The target is prefoldin subunit 4 from Cryptosporidium: MGSNEIGTGIEINYEDQKQINKFSSLLYYKTALTTKYNNLKEKLQTYQDATEEVTLSMDSDKLLLKIGESFFLATEDEVMKVIEEYKDETISKVMELSDKLSNIETEMSRLKTDLYAKFGSNINLDE

The starting binder, a nanobody numbered sequentially along its chain: QVQLQESGGGLVQAGGSLRLSCAASGSLSSEYAAGWYRQAPGKEREFVAAITWRGSTRYADSVKGRFTISRDNAKNTVYLQMNSLKPEDTAVYYCAVLDDNNPDNMYWGQGTQVTVSS

All structures and changes in binding described here come from computation, not from experiment.

The first variant carried Asp104Thr, in the binder's CDR3 loop, and was predicted to bind worse than the starting design. The substitution exchanged a negative side chain for a neutral, branched one. Neither sequence could be placed on the target with confidence, so there were no reliable contacts to explain the difference. The starting design was retained.

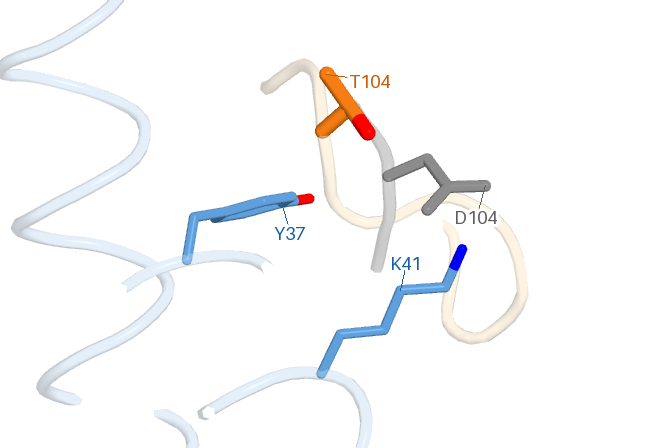
Asp104Thr beside target Tyr37 and Lys41, with the old side chain in gray, the new one in orange and the target's residues in blue. Only one of the repeated predictions is pictured each time, with dashes for its possible hydrogen bonds; the discussion ignores those that don't recur across predictions.

With Asp100Tyr, also in CDR3, predicted affinity increased greatly. The nanobody now settled into a well-defined position, with Tyr100 lying against target Lys87, Asp88 and Ile91 and forming a hydrogen bond to Asp88. Tyrosine plausibly suited this mixed patch because its ring can cover an isoleucine and the hydrocarbon stem of a lysine while its hydroxyl reaches a carboxylate. An aspartate in the same place would offer little nonpolar surface and would bring its negative charge close to that of Asp88. This variant became the best design so far.

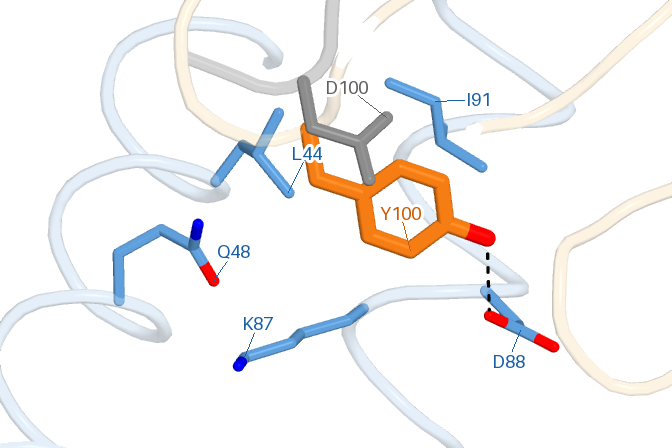
Asp100Tyr with target Leu44, Gln48, Lys87, Asp88 and Ile91.

Pro103Trp, further along CDR3, brought a predicted loss. The proline had rested on target Leu44, and the larger tryptophan reached Lys41 and Ile91 as well. Elsewhere, binder Tyr37 gained a hydrogen bond to the backbone of target Met95, and binder Glu44 and Arg58 met target Asn103 and Ser92, respectively. However, binder Glu31 lost its salt bridge to target Lys87, and binder Ala33 left target Ile91. The bulky ring seemed to have shifted the nanobody, so a wider reach at one position came at a cost to others. Proline was kept.

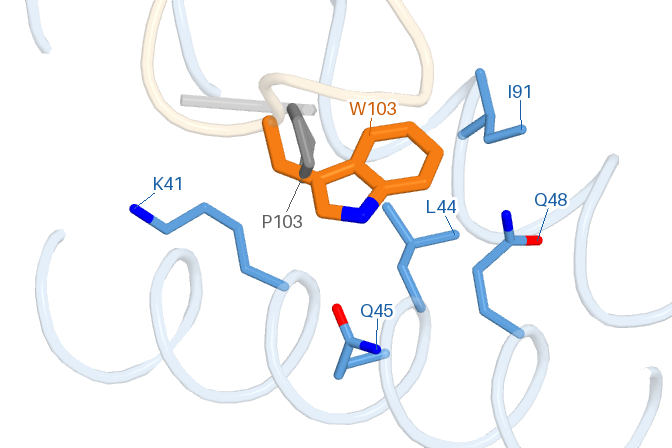
Pro103Trp with target Lys41, Leu44, Gln45, Gln48 and Ile91.

The Tyr100His variant underperformed the best design so far by a wide margin in silico. Where tyrosine had covered target Lys87, Asp88 and Ile91, histidine left the complex without a dependable arrangement. Histidine is also aromatic and can form hydrogen bonds, but it is shorter and more polar. It probably could not both cover Ile91 and reach Asp88, which suggested that a ring alone was not enough. Tyr100 stayed.

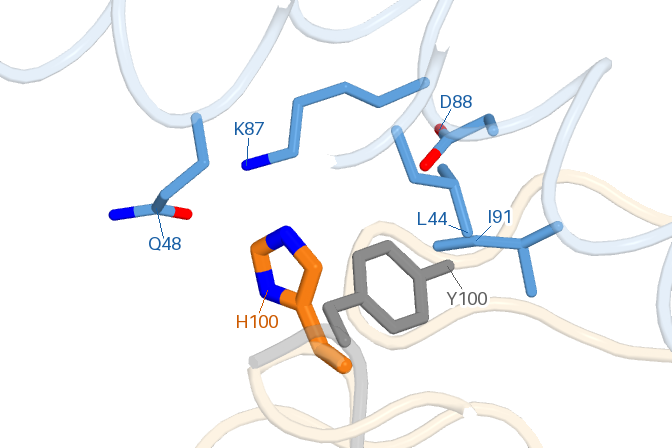
Tyr100His with target Leu44, Gln48, Lys87, Asp88 and Ile91.

Predicted binding was much weaker with Pro103Ser. The serine lay against target Lys41 and made backbone hydrogen bonds to target Tyr37 and Lys41, but the contact with Leu44 was gone. Binder Arg54 also came close to target Lys87, another positive charge. Since both a larger and a smaller residue had fared worse than proline, its compact nonpolar ring may have been a good fit for Leu44, and its rigid backbone may have held the loop in shape. The substitution was discarded.

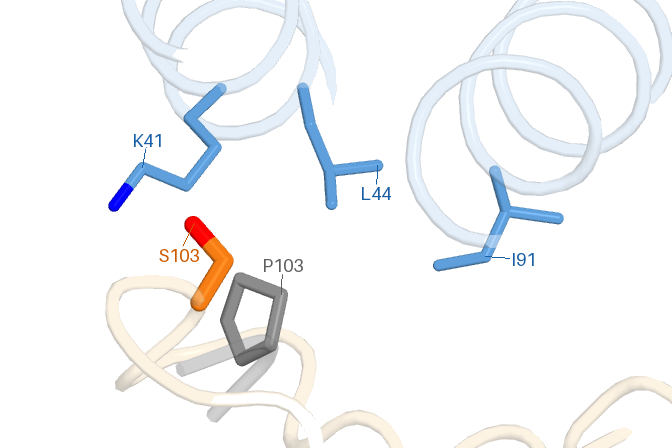
Pro103Ser with target Lys41, Leu44 and Ile91.

In CDR2, Arg58Ile produced a large predicted loss. The arginine had leaned on target Glu96 and formed a salt bridge with target Asp99, whereas the isoleucine variant could not be positioned reliably. A short hydrocarbon side chain has no means of pairing with these acids, so the loss of a long, positive residue beside a negative patch was a likely cause. Arg58 remained.

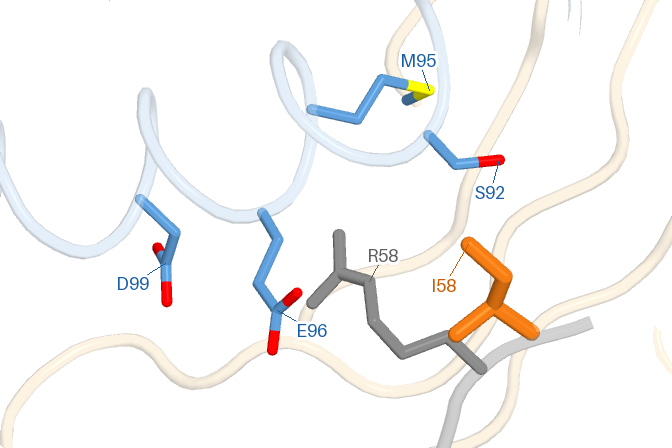
Arg58Ile with target Ser92, Met95, Glu96 and Asp99.

Asp104Asn, back in CDR3, was predicted to bind far worse. In the best design so far, Asp104 formed a salt bridge with target Lys41, and with asparagine the model no longer gave a trustworthy complex. The two side chains have nearly the same size and shape, so this comparison pointed to the negative charge as the important feature. The earlier result with neutral threonine was consistent with that reading. Aspartate was retained.

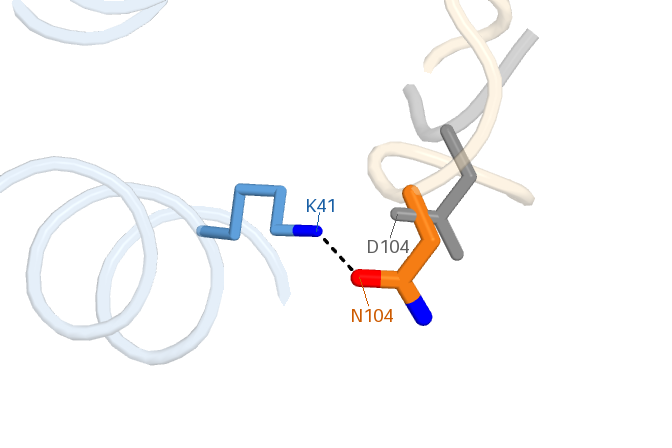
Asp104Asn with target Lys41.

Predicted affinity decreased sharply with Thr52Lys, in CDR2. The threonine had sat against target Asp88 and hydrogen-bonded to it, while the lysine variant had no well-defined placement. A lysine might look like a natural partner for an aspartate, but its charge lies at the end of a long, flexible chain. At such close range, the short hydroxyl-bearing side chain probably fitted better. The variant was set aside.

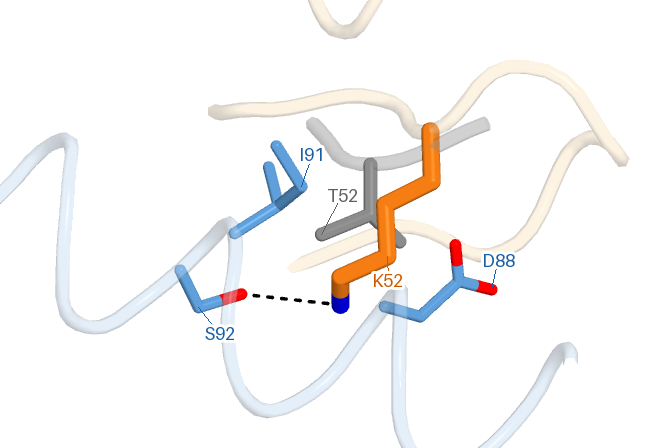
Thr52Lys with target Asp88, Ile91 and Ser92.

At the neighboring CDR2 position, Trp53Ala gave a predicted gain. The tryptophan had only grazed target Asp88, and the alanine did the same, so the large ring had apparently contributed little to the interface. Binder Glu31 also ceased to lie close to the like-charged target Glu84. That relief may have helped, although it had also occurred in both unsuccessful variants at position 103, and the contacts did not fully explain the result. Ala53 joined Tyr100 in the best design so far.

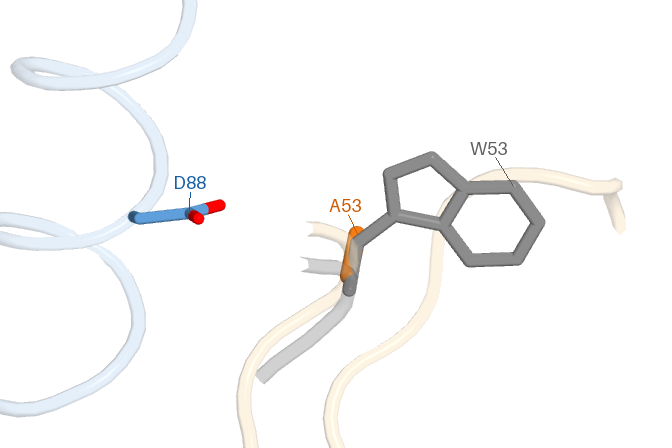
Trp53Ala with target Asp88.

Ala96Thr, at the base of CDR3, left predicted affinity essentially unchanged. Both alanine and threonine made only marginal contact with target Met95. The position seemed to have room for a slightly larger side chain, but the added hydroxyl and methyl groups found no new partner on the target. Alanine was kept.

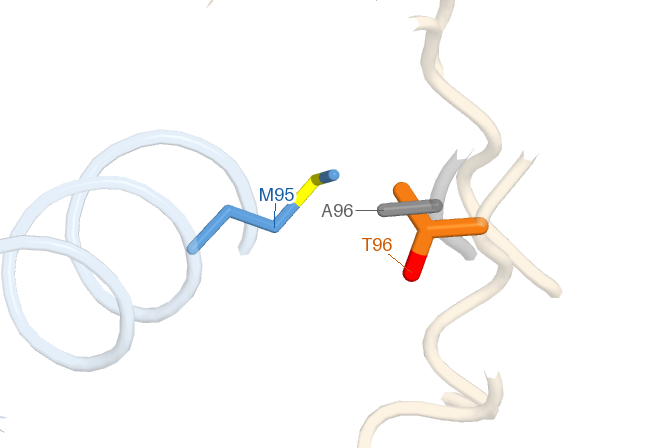
Ala96Thr with target Met95.

The Asp104Glu variant performed about as well in silico as the best design so far. Glutamate preserved the salt bridge with target Lys41 and also lay against that residue, without any evident benefit from the added contact. Set beside the asparagine and threonine results, this suggested that position 104 needed a negative charge but tolerated some variation in length, as might be expected opposite a flexible lysine. Asp104 stayed in place.

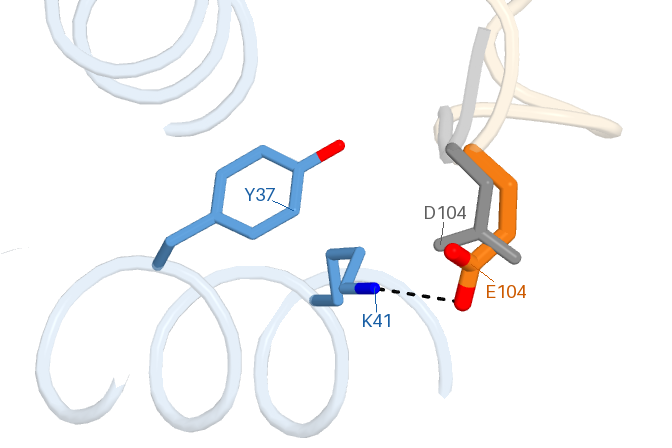
Asp104Glu with target Tyr37 and Lys41.

Predicted binding was weaker with Arg54Pro, in CDR2. The arginine had lain across target Glu84 and Asp88, forming a salt bridge with Asp88 and a hydrogen bond to the backbone of Glu84, while its own backbone hydrogen-bonded to Asp88. Proline, which has neither a charge nor a backbone NH, merely rested on Asp88. Binder Tyr100 lost its hydrogen bond to Asp88 too, and binder Ala33 moved from target Ile91 to Met95. A new backbone hydrogen bond from binder Asp104 to target Tyr37 apparently could not make up for the disrupted network around Asp88. Arginine was retained.

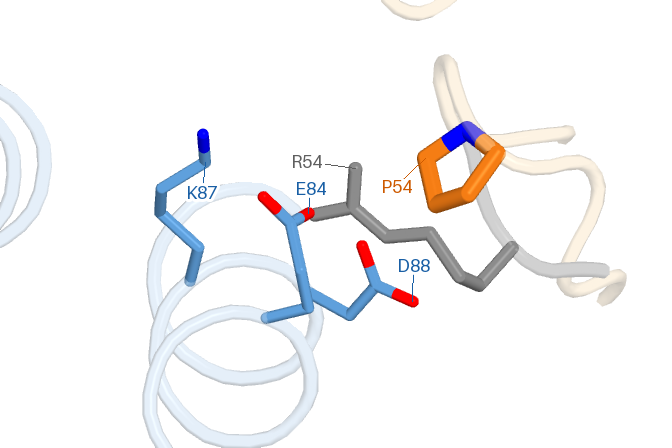
Arg54Pro with target Glu84, Lys87 and Asp88.

The variant with Leu98Met, in CDR3, was predicted to bind better. Leucine and methionine contacted the same target residues, Ile91, Val94 and Met95, which form a nonpolar patch on a helix. With the partners unchanged, the contacts alone did not explain the gain. One possibility is that the longer, unbranched methionine adapted more closely to the surface. Met98 was carried forward with Ala53 and Tyr100.

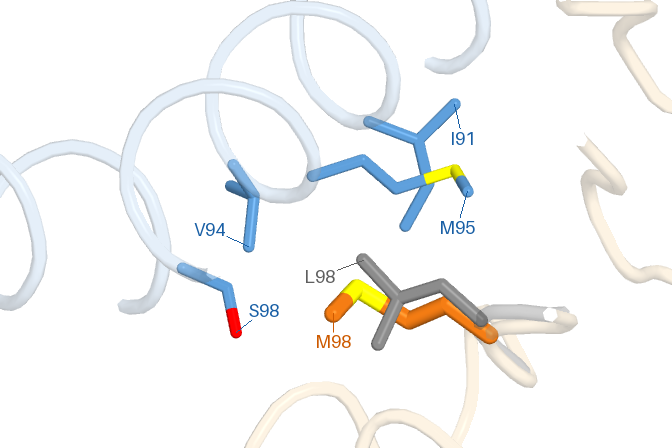
Leu98Met with target Ile91, Val94, Met95 and Ser98.

Met106Phe, near the end of CDR3, led to a steep decrease in predicted affinity. The methionine had stretched along target Met95, Ser98 and Asp99. Phenylalanine kept Met95 and Ser98 but lost Asp99, while the backbone of binder Tyr100 gained a hydrogen bond to target Gln48. These modest changes hardly accounted for so large an effect, though a broad, rigid ring may have fitted poorly where a flexible chain could follow the helix. Met106 remained.

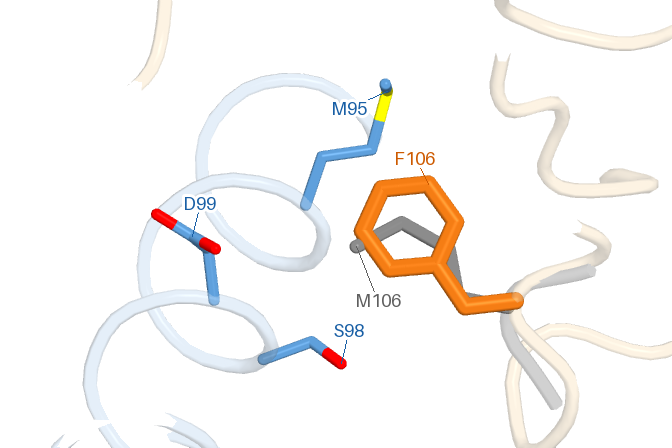
Met106Phe with target Met95, Ser98 and Asp99.

Thr52Lys was tried again, now alongside Ala53 and Met98, and it underperformed in silico, though less severely than before. This time the modelled complex showed lysine touching target Asp88 without replacing the threonine's hydrogen bond or forming a salt bridge. Nearby, binder Arg54 lost its hydrogen bond to the backbone of target Glu84 and the one from its own backbone to Asp88. The backbone of binder Tyr100 gained a hydrogen bond to target Gln48, but this evidently did not compensate. The long side chain appeared to disturb its neighbor's contacts as well as giving up those of threonine, and Thr52 was kept.

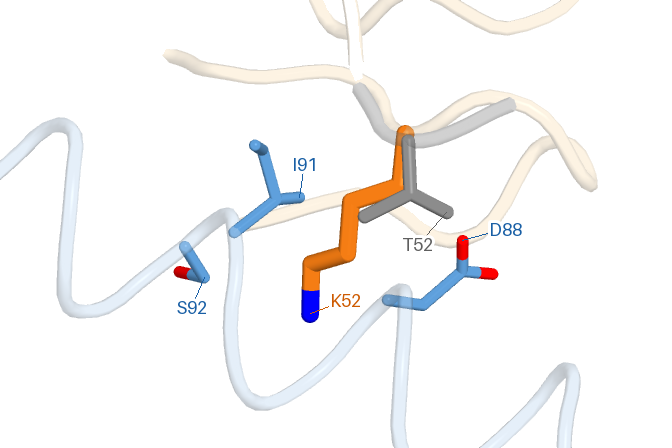
Thr52Lys with target Asp88, Ile91 and Ser92.

The best design overall combined Trp53Ala, Leu98Met and Asp100Tyr. It was predicted to bind far better than the starting nanobody, and its interface was modelled with confidence.

Its sequence was: QVQLQESGGGLVQAGGSLRLSCAASGSLSSEYAAGWYRQAPGKEREFVAAITARGSTRYADSVKGRFTISRDNAKNTVYLQMNSLKPEDTAVYYCAVMDYNNPDNMYWGQGTQVTVSS

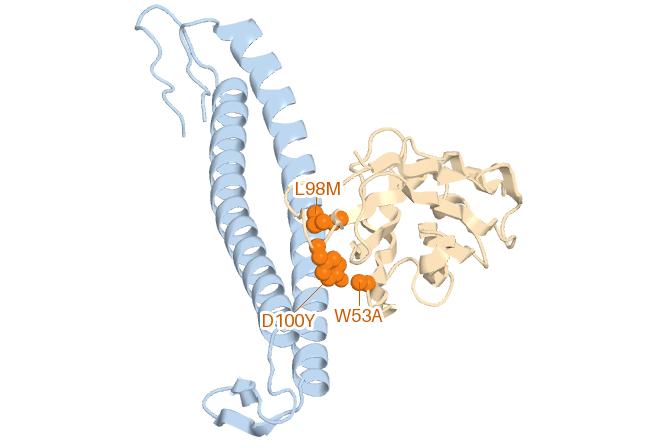
The whole final complex, with the target in pale blue, the binder in pale orange and the side chains changed from the start as orange spheres.

Taken together, the predictions favored a binder that covered the target's nonpolar helical patch and matched the charges around it. On target Ile91, Val94 and Met95, they preferred methionine to leucine at binder position 98, and beside Met95, Ser98 and Asp99 they preferred methionine to phenylalanine at 106. Tyrosine at binder position 100 brought the largest predicted gain, joining nonpolar contact on target Lys87 and Ile91 with a hydrogen bond to Asp88. That same target aspartate was well served by the binder's short, hydrogen-bonding Thr52 and positive Arg54, with a small alanine favored over tryptophan between them.

Near target Lys41 and Leu44, the predictions favored proline at binder position 103 and either acidic residue at 104. They also favored keeping binder Arg58, which had paired with target Asp99 in an earlier complex, although in the final model that salt bridge came from the binder's framework Arg45. Other final contacts, including the salt bridge from binder Glu31 to target Lys87 and the hydrogen bond from binder Asn101 to target Gln48, were never tested by substitution. The changes to avoid, according to the predictions, were removing the charge at binder position 54, 58 or 104, shrinking Tyr100, replacing Pro103, and putting a long lysine at 52 or a rigid ring at 106.